Editing a helical minibinder against SarZ

The site on SarZ, a helix-turn-helix transcriptional regulator from Bacillota, poses a problem of mixed chemistry. Aromatic and aliphatic side chains lie among amides, charges and an exposed loop backbone, so a binder has to cover greasy surface without stranding polar groups. All structures and effects here come from computation, not from experiment.

Target sequence: MERLEKLAESYKWIEKIAGKATIEFLKTTDMLEEVHDRFFKEYDLSNTKFNVLVILYKGRKEEIYMSNIGERMLLSNANITGLVDRLEEQAFVKRVRSIKDRRKIAVKITEEGVKCVEKVIEDYKIWSKRLSGTLTTEENKQLVKLLKSLQQGIMQIEREGSISPL

Starting binder, 70 residues: SALLKAMEEKLDRMVRFYNLMSTIIFFMELAEEEGLEEAKEDNEEFKKEVKELQKEVKELRDELARIGLN

Predicted complex (target, then binder):
């Protein structure tokens, strides 16, 4: 009986710590999304606007259509149209009729858009070091290891699907 | 319906996560170009994860379309 009580107390403590870790993880993911949004806002961007610019920046030598951007970002045509409209208003992109298919509208990054992307890249290097510098290199390595272990456990639970006591 | 709303909210979260992950991967690709050899293996792993997430989004959209037909 005494051994079972010690074991039960250990499980209760482990459950409390695991629950606290889960809450802190969820809180951290939300905070990371929010600080990235605030970072991009300093350039009159959002994460999604920046991703459009990245697609066009990397593909400067290609014709990239409105539909291609939507497919790559997993966004609807309406959402992409709105994003491109706002980026065109900012003079970061322009619509052009495709040379290969005149029925299609290609999107090209402008010189102003290129300058914006390159400024963001430069500033992100500095900003991200401040973010990651809250932990040591060894602490970051251990964090990755722990997160991967958790992911493997989650994937195992999902693969087993029907282990629920029913 | 409550089911359709819940699935739409899940899809929205997955798309936001996918796009944030794509942003971080872009910056990690730039680090790889600067000669950080360790980043190369990590970048390939993350690209694989992004492709899996794309597949999950497509499957959820197909499920949402099937429910909407009924």

The binder's first helix supplies most of the starting contacts, while its second reaches target Lys148 and the target loop around Leu74. Each mutant carries two edits to the binder and is compared with the incumbent, the best design up to that point.

Mutant 1. After leucine 20 to asparagine and phenylalanine 26 to arginine, predicted binding is greatly reduced. In the first helix, Leu20 lies against target Glu33 and His36, and Phe26 against target Phe50, Val54, Lys58 and Ile121. The mutant has no reliable pose. Both edits make a hydrophobic contact polar, and arginine could also repel target Lys58, but their effects cannot be separated.

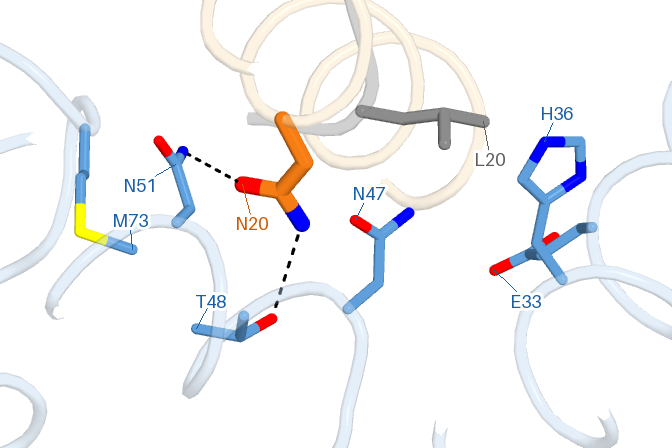
Leucine 20 to asparagine near target Glu33, His36 and Asn47, with the old side chain gray, the new one orange and target residues blue. Only one of the repeated predictions is pictured each time, with dashes for its possible hydrogen bonds; the text counts only contacts that most of the models share.

Mutant 2. Together, tyrosine 18 to methionine and phenylalanine 27 to methionine give a lower predicted affinity. Binder Tyr18 covers target Arg72, Met73 and Leu74 and hydrogen-bonds to the Arg72 backbone, while binder Phe27 meets target Phe50, Ile121 and Tyr124. No dependable complex emerges, suggesting that a flexible chain replaces at least one of these rings poorly.

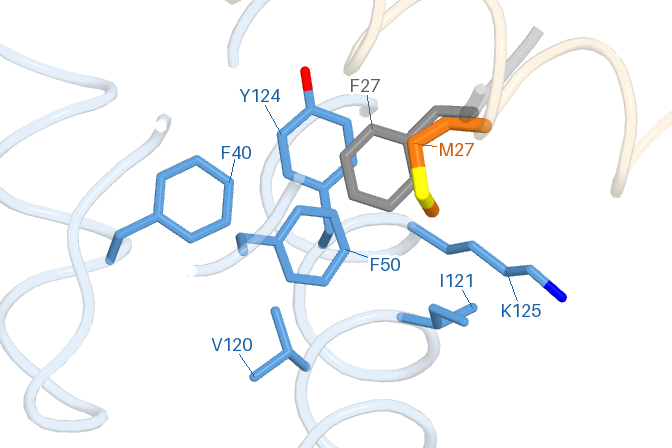
Phenylalanine 27 to methionine among target Phe50, Ile121 and Tyr124.

Mutant 3. With glutamine 54 to histidine and arginine 61 to lysine, the binder's predicted binding ranks alongside the incumbent's. On the second helix, His54 keeps glutamine's contact with target Leu74 and adds a hydrogen bond to the target Glu71 backbone. Lys61 bonds to the target Leu74 backbone as arginine does. The chemistry is largely preserved, and the edits are not kept.

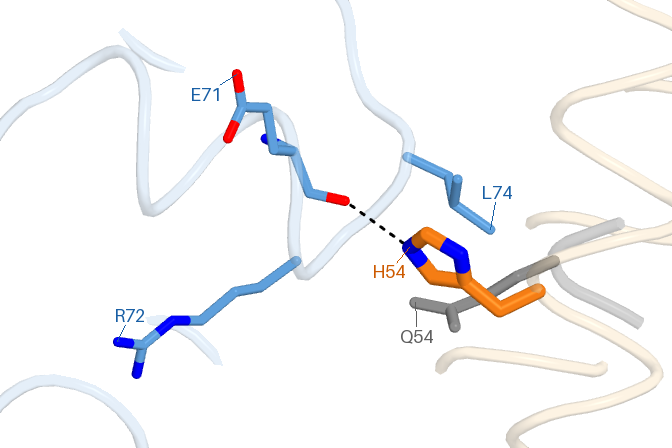
Glutamine 54 to histidine beside target Glu71, Arg72 and Leu74.

Mutant 4. With tyrosine 18 to isoleucine and phenylalanine 27 to tyrosine in place, the binder is expected to underperform the incumbent. Its placement is too uncertain to assign contacts. Isoleucine cannot make tyrosine's side-chain bond to the target loop, and a hydroxyl at binder position 27 may sit badly among target Phe50, Ile121 and Tyr124. Either could be responsible.

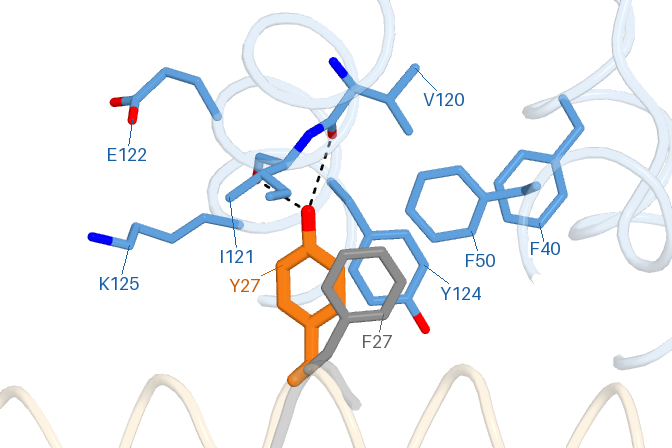
Phenylalanine 27 to tyrosine near target Phe50, Ile121 and Tyr124.

Mutant 5. Tyrosine 18 to glutamine and leucine 30 to alanine render the binder less sticky in the prediction. Again the pose is unresolved. Glutamine lacks the ring that covers the target loop, and alanine probably falls short of target Ile121, which Leu30 touches. All three replacements of binder Tyr18 accompany a loss, although each comes with a second edit.

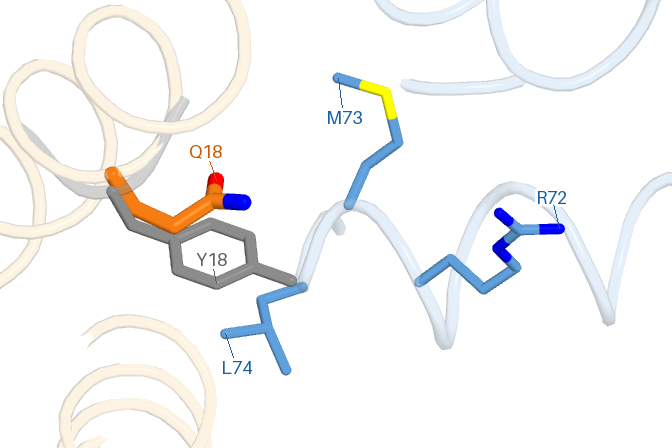
Tyrosine 18 to glutamine beside target Arg72, Met73 and Leu74.

Mutant 6. Predicted binding improves after leucine 20 to phenylalanine and isoleucine 24 to leucine. Phe20 retains the contacts with target Glu33 and His36. One turn along, Leu24 settles against His36, which isoleucine only grazes. Binder Asn19 gains contact with target Met73 but loses one hydrogen bond to target Asn51, and binder Phe27 reaches target Phe40. Fuller packing plausibly explains the gain, and this mutant becomes the incumbent.

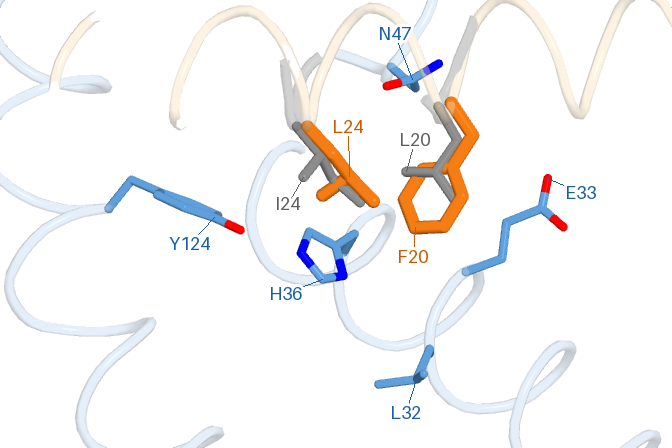
Leucine 20 to phenylalanine and isoleucine 24 to leucine around target Glu33, His36 and Tyr124.

Mutant 7. Introducing phenylalanine 20 to leucine and glutamate 34 to aspartate conserves predicted affinity. Leu20 loses touch with target Glu33 and His36 and only brushes target Asn47. In the binder's loop, the shorter Asp34 gives up the salt bridge to target Lys125. Neither the ring nor that bridge seems essential here, and the incumbent stands.

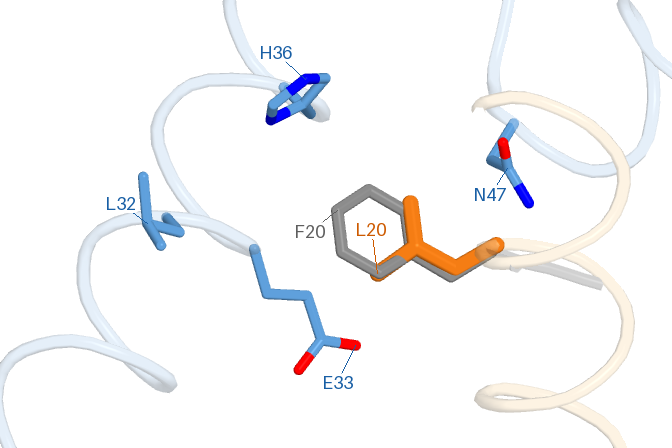
Phenylalanine 20 to leucine near target Glu33, His36 and Asn47.

Mutant 8. With leucine 53 to glutamate and asparagine 70 to serine, the binder ranks above the incumbent in predicted binding. Neither position, in the second helix and at the chain's end, makes lasting target contact before or after. Elsewhere, binder Lys47 and Val50 now meet target Leu74, and binder Glu38 replaces Glu45 as partner to target Lys148. Binder Phe27 leaves target Phe40, and the bridge to target Lys125 lapses. The benefit looks indirect, perhaps a reseating of the second helix. Both edits are carried forward.

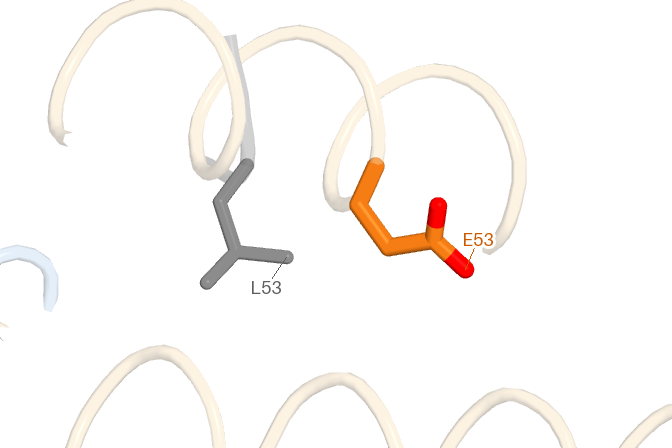
Leucine 53 to glutamate, with the old binder laid onto the new pose and no target residue near enough to draw.

Mutant 9. Carrying glutamate 29 to methionine and lysine 47 to glutamate, the binder is predicted to match the incumbent. Met29 hardly reaches target Lys58, with which glutamate forms a salt bridge. Glu47 still rests on target Leu74, suggesting that this contact uses the side chain's carbon stem, whatever its charge. Neither edit is kept.

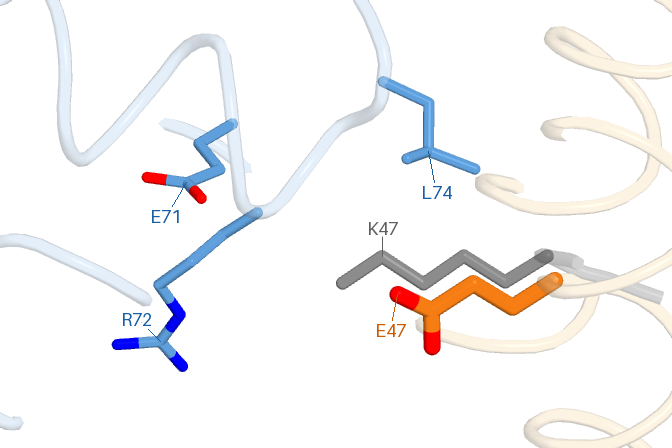
Lysine 47 to glutamate beside target Glu71, Arg72 and Leu74.

Mutant 10. Leucine 24 to phenylalanine and phenylalanine 27 to glutamine weaken the modelled grip on the target. Phe24 touches target His36 as leucine does. Gln27 hydrogen-bonds to target Tyr124 and touches Ser128, but abandons Phe50 and Ile121. That lost hydrophobic cover is the likelier cause, and a new contact between binder Leu30 and target Lys125 does not make up for it.

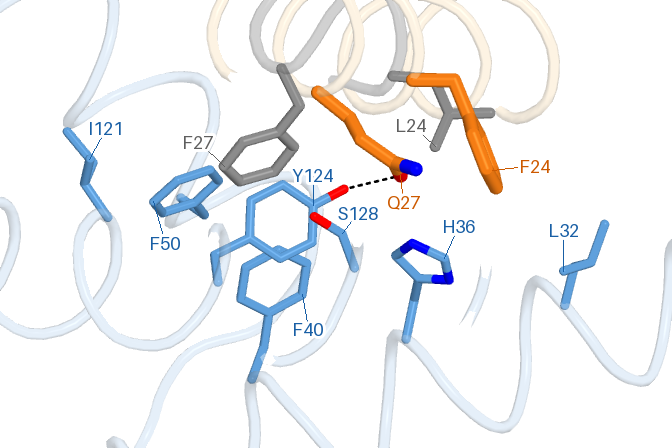
Phenylalanine 27 to glutamine and leucine 24 to phenylalanine near target His36, Phe50, Ile121, Tyr124 and Ser128.

Mutant 11. After arginine 16 to tyrosine and lysine 48 to glutamate, predicted binding is essentially unchanged. Tyr16 trades a salt bridge with target Glu33 for packing against it and a hydrogen bond to target Asp37. Binder Arg13 takes over the bridge, which may compensate, while binder Val15 leaves target Leu74. Position 48 stays clear of the target. The incumbent remains.

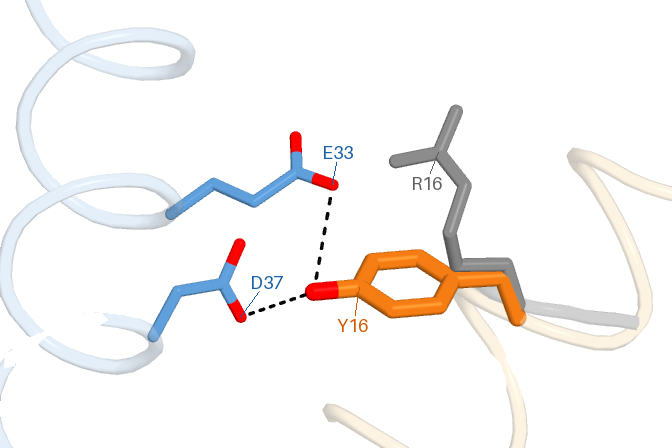
Arginine 16 to tyrosine beside target Glu33 and Asp37.

Mutant 12. Phenylalanine 20 to glutamate and glutamate 38 to tyrosine severely compromise predicted affinity. Glu20 puts a negative charge beside target Glu33, and Tyr38 loses the bridge to target Lys148. Other binder glutamates pair with target Lys125 and Lys148, but binder Leu24 leaves target His36, and binder Lys47 and Val50 leave target Leu74. Repulsion and lost packing may both contribute.

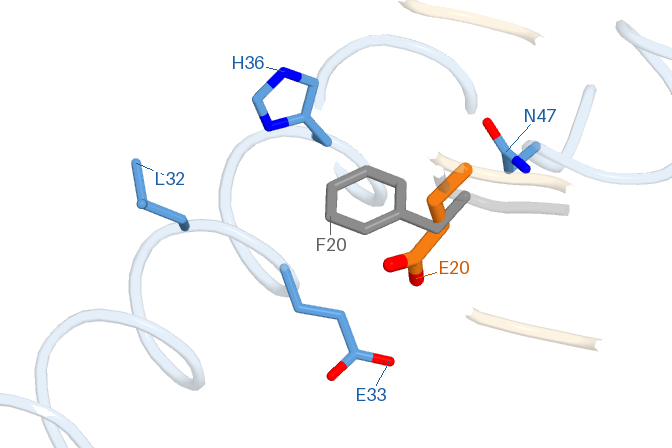
Phenylalanine 20 to glutamate near target Glu33 and His36.

Mutant 13. With asparagine 19 to phenylalanine and valine 50 to isoleucine, predicted binding falls below the incumbent's. Phe19 touches target Thr48, Met73 and Leu75 and keeps a backbone bond to target Asn51, but asparagine's hydrogen bonds to target Asn47 and the Met73 backbone vanish. Binder Val15 and Tyr18 also lose contacts with the target loop. Ile50 meets target Leu74 as valine does, so the bulky ring in a polar spot is the stronger suspect.

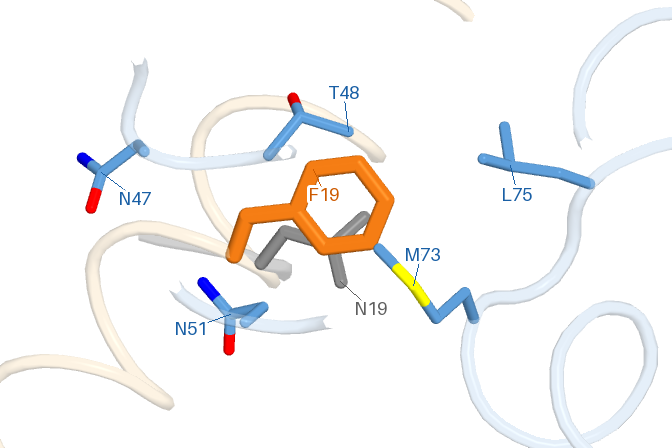
Asparagine 19 to phenylalanine among target Asn47, Thr48, Asn51, Met73 and Leu75.

Mutant 14. With phenylalanine 26 to tyrosine and glutamate 38 to tyrosine in place, the binder is expected to trail the incumbent badly. Tyr26 keeps all of phenylalanine's partners, though its hydroxyl may be costly to bury, and binder Glu29 loses target Lys58. Tyr38 makes no lasting contact. As in mutant 12, other glutamates bridge to the target while binder Lys47 and Val50 leave target Leu74. The shared edit at position 38 may therefore matter, but it is never tested alone.

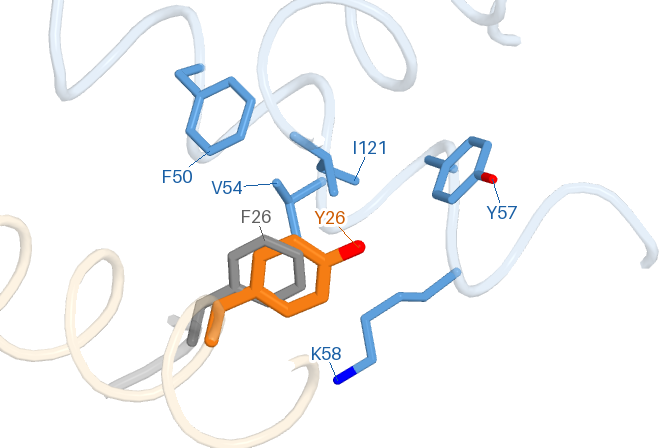
Phenylalanine 26 to tyrosine among target Phe50, Val54, Lys58 and Ile121.

Mutant 15. Threonine 23 to alanine and glutamate 53 to phenylalanine leave the binder far less sticky in the model. Thr23 suits both sides of the site, touching target Phe40 and Phe50 while hydrogen-bonding to Asn47 and Asn51. Ala23 manages only a backbone bond to Asn51, and neighboring binder residues rearrange, losing packing on target Glu33 and His36. Phe53 stays off the target. Losing threonine is the more direct explanation, though position 53 could act indirectly.

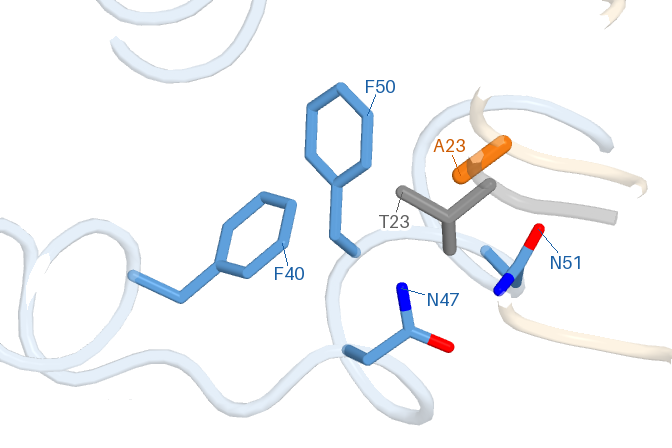
Threonine 23 to alanine among target Phe40, Asn47, Phe50 and Asn51.

Mutant 16. Predicted binding is stronger after leucine 11 to alanine and lysine 47 to arginine. Position 11 has no lasting target contact in either form. Arg47 keeps lysine's contact with target Leu74 and adds hydrogen bonds to the backbone of target Glu71 and Arg72, while binder Tyr18 gives up its bond to Arg72. Guanidinium's several donors suit exposed carbonyls, which plausibly explains the gain, although the alanine may contribute. This mutant becomes the incumbent.

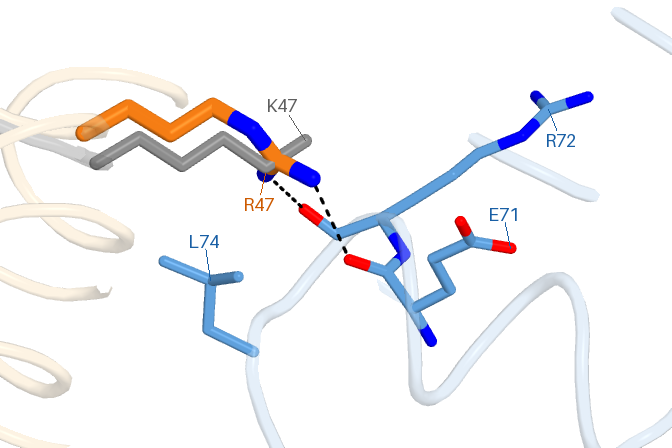
Lysine 47 to arginine beside target Glu71, Arg72 and Leu74.

Mutant 17. Phenylalanine 27 to isoleucine and aspartate 42 to serine give a much poorer predicted affinity. Ile27 touches target Phe50 and Tyr124 but misses Ile121, and Ser42 loses aspartate's bridge to target Lys148. The binder shifts, pulling its Phe20, Leu24 and Phe26 off target Glu33, His36 and Phe50, respectively. Binder Glu45 picks up Lys148, so disturbed packing seems the larger problem.

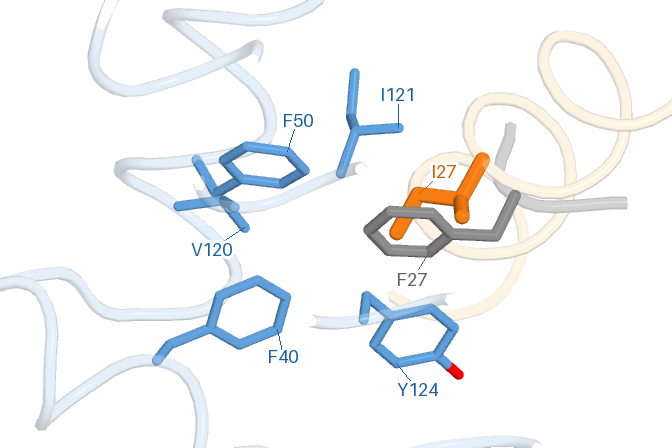
Phenylalanine 27 to isoleucine near target Phe50, Ile121 and Tyr124.

The best design is mutant 16, which combines its own edits with those of mutants 6 and 8. Its interface is modelled with confidence, and its predicted binding is far better than the starting binder's.

Final binder: SALLKAMEEKADRMVRFYNFMSTLIFFMELAEEEGLEEAKEDNEEFRKEVKEEQKEVKELRDELARIGLS

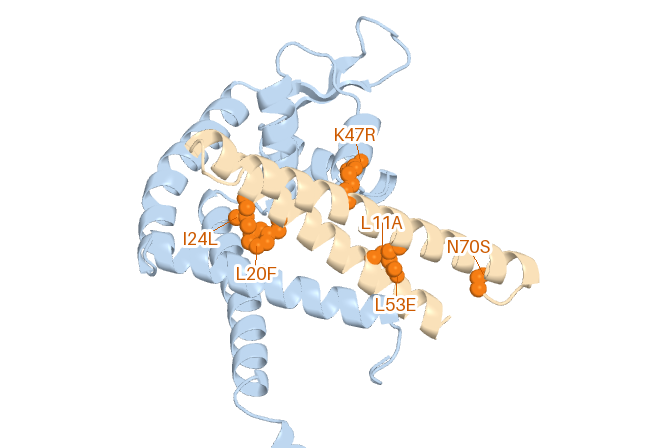
The final complex, with the target pale blue, the binder pale orange and side chains that differ from the start as orange spheres.

Allowing for the pairing of edits, the predictions favor phenylalanines at binder positions 26 and 27, with Leu30 beside them, over the target patch of Phe50, Val54, Ile121 and Tyr124. They favor small polar side chains, binder Asn19 and Thr23, at target Asn47 and Asn51, and hydrophobic ones at positions 20 and 24 near target His36. The target loop around Leu74 is best served by binder Tyr18 and Val50 for packing and Arg47 for backbone hydrogen bonds.

Acidic binder residues 38 and 42 pair with target Lys148 and appear worth keeping, whereas the bridges to target Lys58 and Lys125 seem dispensable. Glu53 and Ser70 accompany a gain without touching the target. The predictions argue against an acid at binder position 20, bulk at 19, truncation at 23, and replacing the rings at 18, 26 or 27, even with close relatives.